# Nanobody mutations against an alphaproteobacterial cytochrome c

The target is a protein from Alphaproteobacteria annotated as a cytochrome c. The site of interest is a largely helical surface with adjoining loops.

Target sequence: MIRWLFAAALLSAIAPPASAEWTKNQRVRFVGSCIEGCQATPNLSGPGKAACPTACNCLADQGEKTMTPADFEEADKAAAKDKMTPKMDELAKHFPACARQALGR

Starting nanobody: QVQLVESGGGLVQAGGSLRLSCTASGRTSGIASMAWFRQAPGKEREFLATVNFIDDNTYYMDSVKGRFTISRDKGKNTVYLQMDSLKPEDTAVYYCTAFVPGFRWRLYWGQGTQVTVSS

Modelled complex:
Amino acid sequence: MIRWLFAAALLSAIAPPASAEWTKNQRVRFVGSCIEGCQATPNLSGPGKAACPTACNCLADQGEKTMTPADFEEADKAAAKDKMTPKMDELAKHFPACARQALGR
Amino acid sequence: QVQLVESGGGLVQAGGSLRLSCTASGRTSGIASMAWFRQAPGKEREFLATVNFIDDNTYYMDSVKGRFTISRDKGKNTVYLQMDSLKPEDTAVYYCTAFVPGFRWRLYWGQGTQVTVSS
């Protein structure tokens, strides 16, 4: 008698209920990658590099308003294939404003 | 998903001037900086100048400082390279780049425009 096929299906519902916030792991991954890319901007000034953490946290705050944890993982998978999801593309539009705010402009 | 089109290359006499332009199209909303590189025959690709859209700072390599000027058109994703006092050693293919930070940063390249400086 074989009865273990249905127990595995109940574990597939691990996604948290629809809190709009990213998990701590997701936010840390996003902010870390954003700062690394921001500071790698060719010949960014010292003040510009110092503003990257603030600009990237601004962008993460915006991302948590518009992207669910599932949307984040979709975007991460697409990025591994050198692609961008529509929601990640929309988020990227906020970076110039976040950068200006971080510089006090 | 960003396309860059350079223009303004050509043949010029030593001591002359050229103005290059580069227009970004497609998904341009996240561009944080644009830059110019060149590659002379038999040489490695060389960084020349950048304008940062975050803080509006410019930077130039010593080899072109005082002769080349990078600028941008803020209403368009267009940058320019004004090249004055051109020398035969400035002969190269000139490339435009655009840097897009975000979840995974991206660097985009144009196809290049030829600049030839004759003595």

All structures are computed, and each mutation's effect is inferred from the modelled interface rather than measured. Numbering runs sequentially along each chain, with no antibody scheme. Mutations are always in the nanobody, and the parent is the best design so far. The starting nanobody has no reliable docking position, so we cannot assign contacts to its residues.

1. The first mutant combines R27Y and S33M in CDR1, I54Q in CDR2 and F103Y in CDR3. Set against the parent, its predicted binding is inferior. It does not dock convincingly either, so no contact explains the drop.

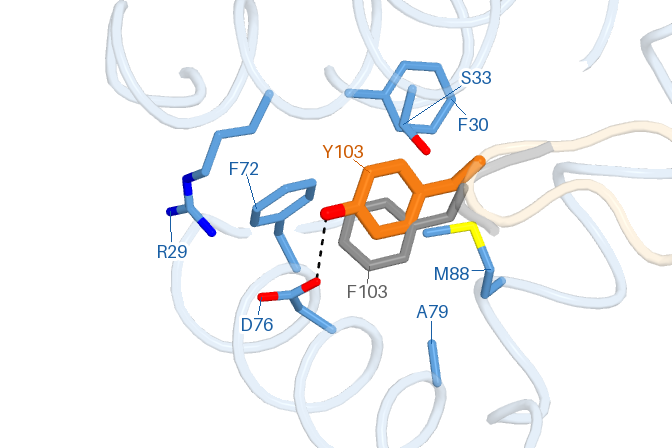
F103Y near target F30, F72 and D76, with the old side chain gray, the new one orange and target residues blue. Only one of the repeated predictions is pictured each time, with dashes for its possible hydrogen bonds; only those that persist from model to model count as bonds in the text.

2. Next come S29M in CDR1, T50Y and Y59Q in CDR2, and R104I in CDR3. Predicted binding is tentatively reduced. The placement stays uncertain, and the lost positive charge cannot be separated from the other changes.

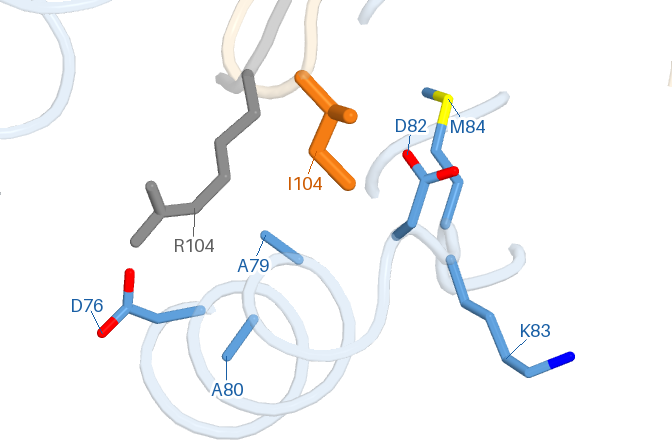
R104I with target D76, A79 and D82.

3. A32S adds a hydroxyl to CDR1, while T50I, N52D and Y59W add bulk and an acid to CDR2. With these present, modelled binding appears diminished. There is still no dependable interface to interpret.

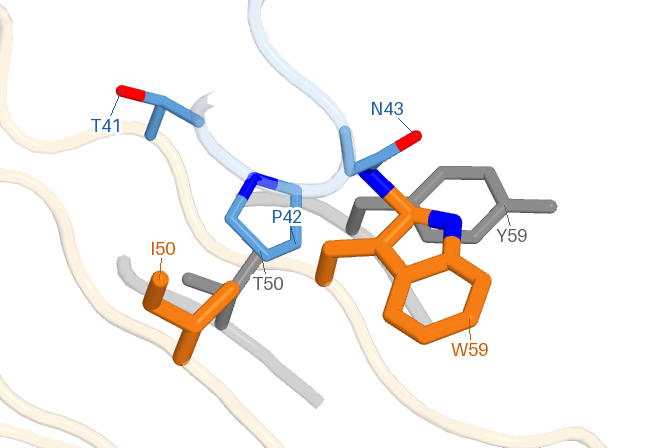
T50I and Y59W with target T41, P42 and N43.

4. N52G removes a CDR2 amide side chain. In the model, binding probably deteriorates. Glycine gives up side-chain hydrogen bonding and frees the backbone, and either could matter, though neither design docks well enough to tell.

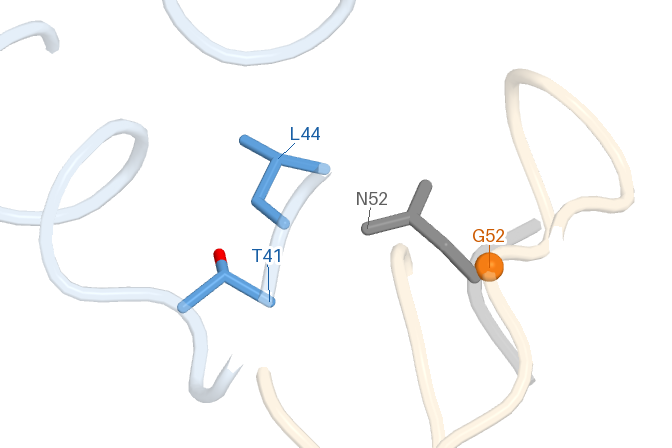
N52G with target T41 and L44.

5. This mutant carries A32N in CDR1, D55A in CDR2, and P101L and F103E in CDR3. Its predicted grip loosens. Trading an aromatic ring for a charge is drastic, but without a credible complex we cannot single it out.

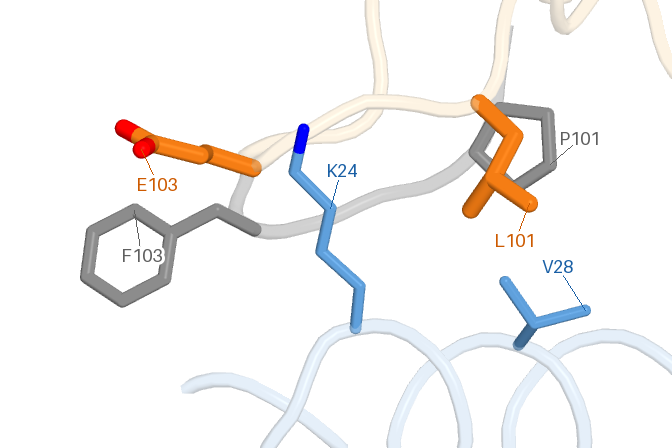
F103E and P101L near target K24 and V28, with the parent superposed on the mutant.

6. T58Y replaces a small CDR2 side chain with an aromatic one. The computed interaction keeps roughly the parent's strength. Docking remains unresolved, so the ring offers no evident benefit.

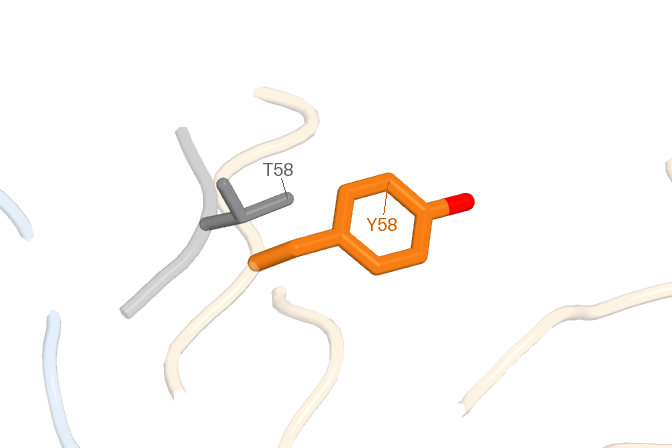
T58Y, with no target residue close enough to draw.

7. S29R puts a long, positive side chain in CDR1. Compared with the parent, its predicted binding is weaker. No trustworthy contacts emerge to say why.

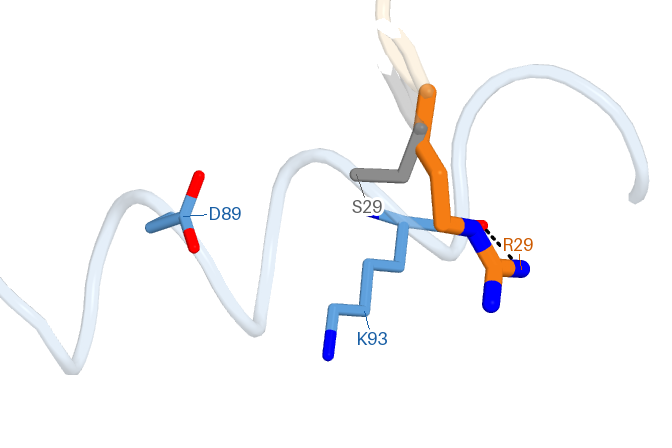
Nanobody S29R with target D89 and K93.

8. P101I exchanges a CDR3 proline for a branched hydrophobic residue. Predicted binding is tentatively unchanged. Removing the proline's backbone constraint in this way is not enough to settle the nanobody on the target.

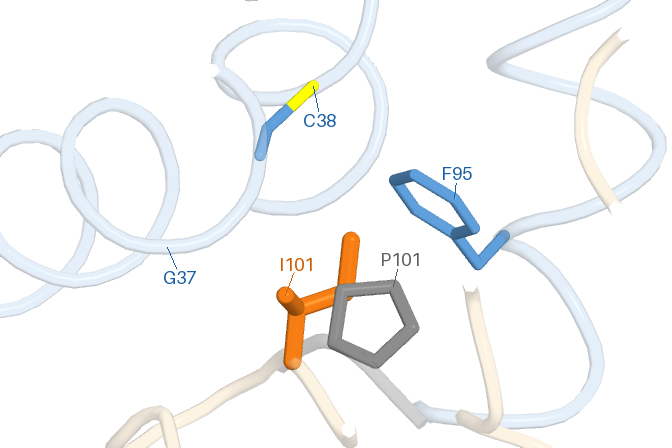
P101I with target G37, C38 and F95.

9. Here S33L in CDR1 joins N52D and I54T in CDR2 and G102A in CDR3. Modelled binding appears diminished, and the docking is again unreliable. Every mutant that replaces N52 has fared worse, though only N52G tests it alone.

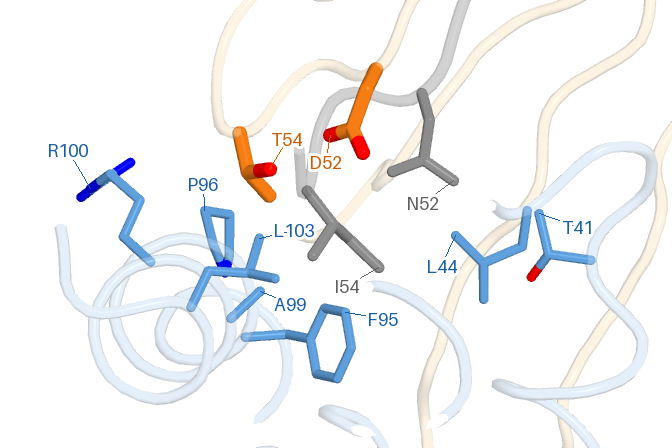
I54T and N52D with target T41, L44 and F95.

10. This mutant combines S29H in CDR1, D55E in CDR2, and P101L and R104Y in CDR3. Predicted binding probably improves, and all four are carried into a new parent. We now have a defined interface. H29 lies against target K93, while E55 rests on target L44 and hydrogen-bonds to both the backbone and side chain of target S45. L101 meets target G37, C38 and F95, and Y104 hydrogen-bonds to target D76 and covers target A79. Glutamate's extra reach and the nonpolar surfaces of leucine and tyrosine plausibly help, but none is tested alone, and P101L also appeared in the weaker mutant 5.

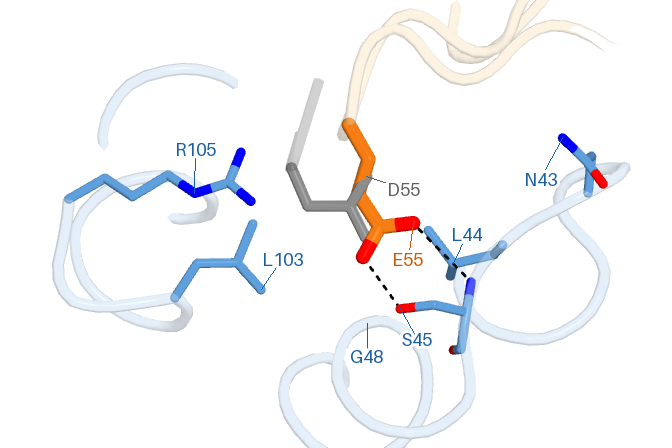
D55E with target N43, L44 and S45.

11. G30S, S33T, Y59H and R106H span all three CDRs. G30 has no persistent contact, S33 grazes target T41 and P42, Y59 lies against target N43, and R106 forms a salt bridge with target D82. The modelled grip loosens, and the parent stays. The defined docking is lost. Histidine is shorter than arginine and mostly neutral, so a broken salt bridge is one candidate cause.

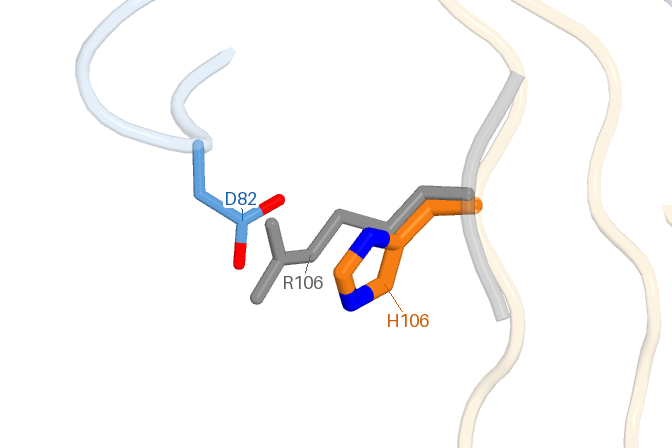
R106H with target D82.

12. F99R changes a CDR3 ring that sits against target G37, A40, T41 and P42. The predicted interaction gains greatly in strength, and this becomes the parent. R99 still leans on target P42 and now hydrogen-bonds to the backbone of target G37. CDR2 also engages more: N52 touches target T41 and bonds to the target P42 backbone, and N57 bonds to the target N43 backbone. In exchange, A32 leaves target T41, and L101 leaves target G37 and C38. I infer that a flexible hydrogen-bond donor suits this exposed backbone better than a rigid ring, letting CDR2 settle alongside.

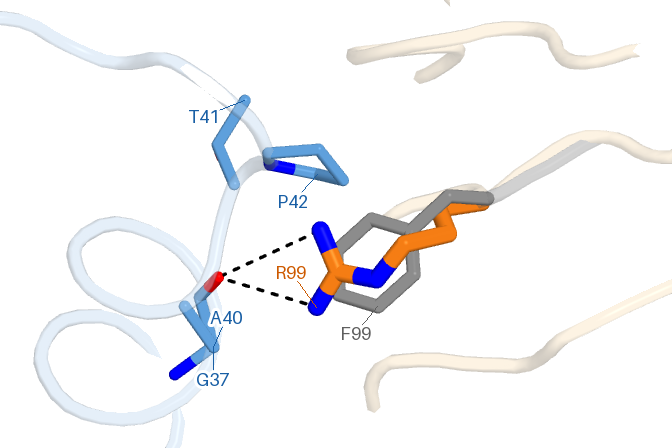
F99R with target G37, A40, T41 and P42.

13. Y108N shortens a CDR3 residue that both touches and hydrogen-bonds to target D82. Against the parent, predicted binding is far inferior. N108 keeps no lasting contact, and framework residue Q1 loses target K83. Asparagine can hydrogen-bond too, so the missing ingredient is probably tyrosine's reach or ring surface.

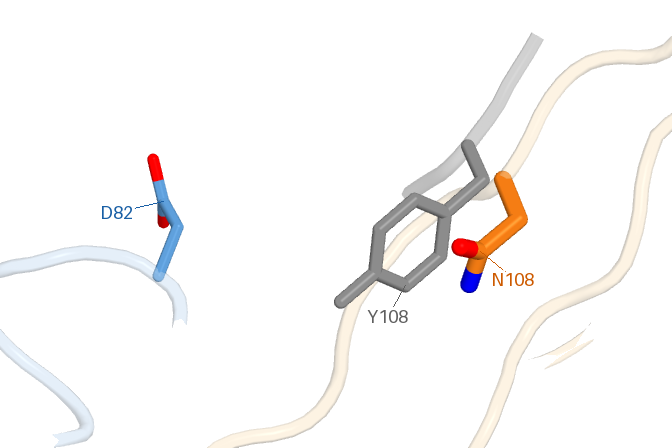
Y108N with target D82.

14. H29F comes with three CDR2 mutations, I54S, E55T and N57E. In the parent, H29 touches target K93, I54 covers target T41 and L44, E55 bonds to target S45, and N57 bonds to the target N43 backbone. Predicted binding appears sharply reduced. No reliable docking survives. Shortening two side chains and replacing an amide with an acid may dismantle the hold on this target loop, though H29F could contribute.

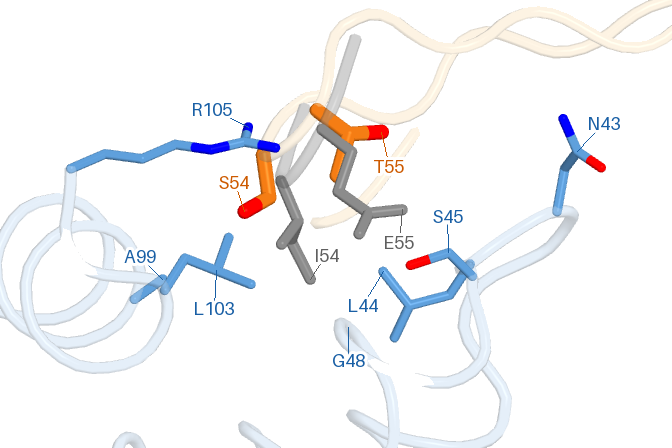
E55T and I54S near target N43, L44 and S45, with the mutant superposed on the parent.

15. This mutant has R27K in CDR1 and L101V, Y104F and Y108R in CDR3. R27 touches target M84 and salt-bridges to target D89, L101 meets target F95, and Y104 and Y108 hydrogen-bond to target D76 and D82 respectively. Modelled binding appears greatly diminished. The docking becomes uncertain. Three substitutions look conservative, yet they shorten reach or remove a hydroxyl, and losing Y108 was already costly alone.

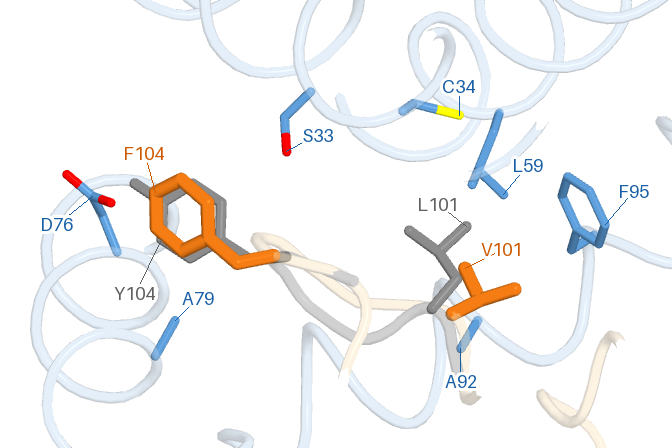
Y104F and L101V with target D76, A79, L59 and F95.

16. N57Y replaces the CDR2 amide that hydrogen-bonds to the target N43 backbone. In the model, binding probably deteriorates. Y57 lies against target S45 instead, E55 loses its packing there, and N52 loses target T41 and P42. The ring seems to disturb a network that a small, neutral amide supports.

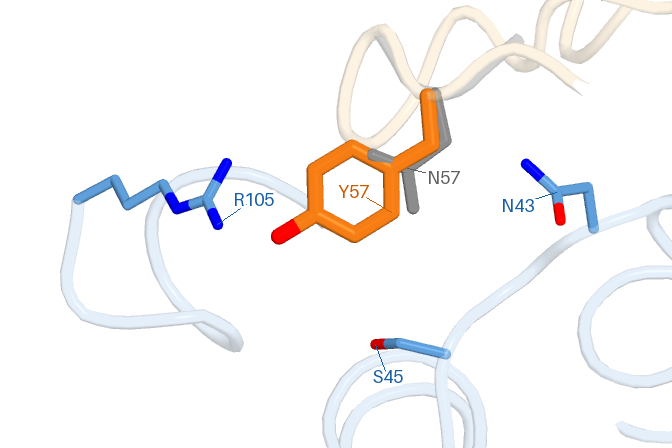
N57Y with target N43, S45 and R105.

17. F103I alters a CDR3 ring lying against target F72, A75, D76, A79 and M88. The predicted grip tightens, and the mutation is kept. I103 retains all those neighbors except A79. Q1 and R27 gain hydrogen bonds to the target M84 backbone, and R27 reaches target P86 while giving up its salt bridge to target D89. W105 loses target F95, and R106 packs less against target D82. A smaller, still hydrophobic side chain may let the nanobody reseat, although these mixed changes do not establish the cause.

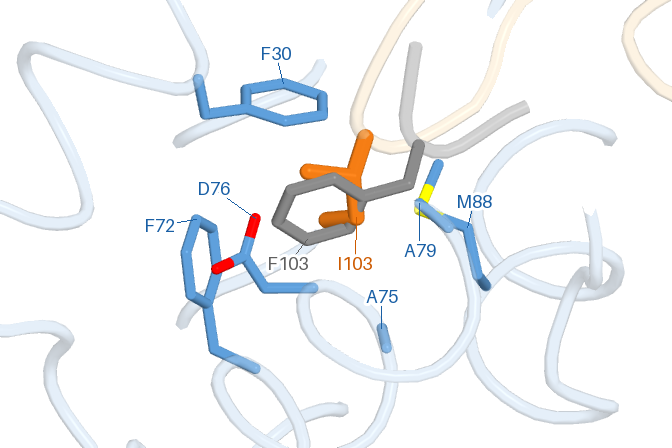
F103I with target F72, A75, D76, A79 and M88.

18. T28R in CDR1 accompanies N57D and T58D in CDR2 and V100L in CDR3. T28 and V100 only brush target D89 and M84 respectively, while N57 and the T58 backbone hydrogen-bond to target N43. The computed interaction loses much of its strength, and the parent stands. The mutant has no dependable placement. Aspartate lacks asparagine's donor group and the adjacent acids may repel, but the two enlarged side chains could also be responsible.

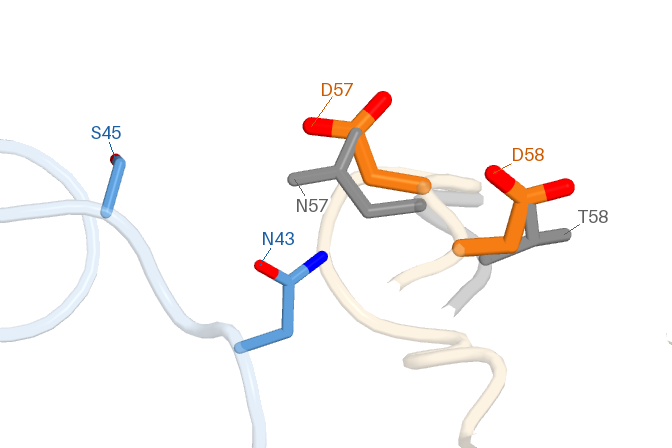
N57D and T58D with target N43 and S45.

The best design is mutant 17, carrying S29H, D55E, F99R, P101L, F103I and R104Y. Its interface is confidently modelled, and its predicted binding is far better than the start's.

Final nanobody: QVQLVESGGGLVQAGGSLRLSCTASGRTHGIASMAWFRQAPGKEREFLATVNFIEDNTYYMDSVKGRFTISRDKGKNTVYLQMDSLKPEDTAVYYCTARVLGIYWRLYWGQGTQVTVSS

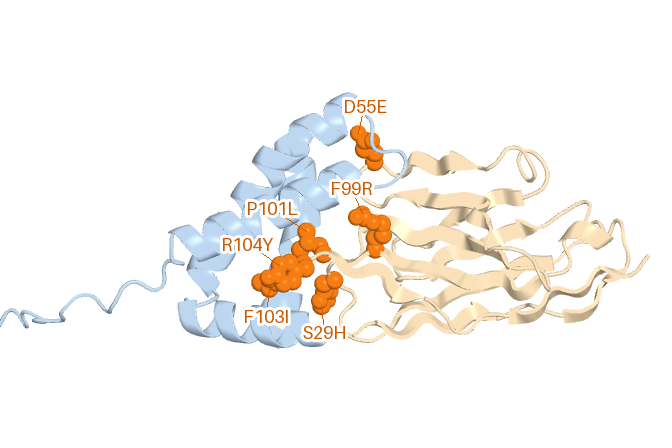
The final complex, target pale blue and nanobody pale orange, with side chains that differ from the start as orange spheres.

The predictions favor polar partners along the target stretch from G37 to S45. That means arginine at nanobody position 99, small amides at 52 and 57 for the target backbone, and glutamate at 55 for target S45. Hydrophobic side chains complete the fit: I54 on target L44 and F95, L101 on target L59 and F95, I103 against target F72 and M88, and W105 over target G37 and C38.

The target's acids are met by hydrogen-bond donors, with Y104 at target D76, R106 at target D82 and H29 at target D89, while R27 bonds to the target M84 backbone. Y108 is worth keeping given mutant 13, although it is not among the final model's clear contacts.

The firmest evidence comes from single mutations, which favor arginine over phenylalanine at 99 and isoleucine over phenylalanine at 103, and disfavor glycine at 52, tyrosine at 57 and asparagine at 108. Acids at 57 and shorter side chains at 54, 55 and 106 also look unfavorable, but were tested only in combination.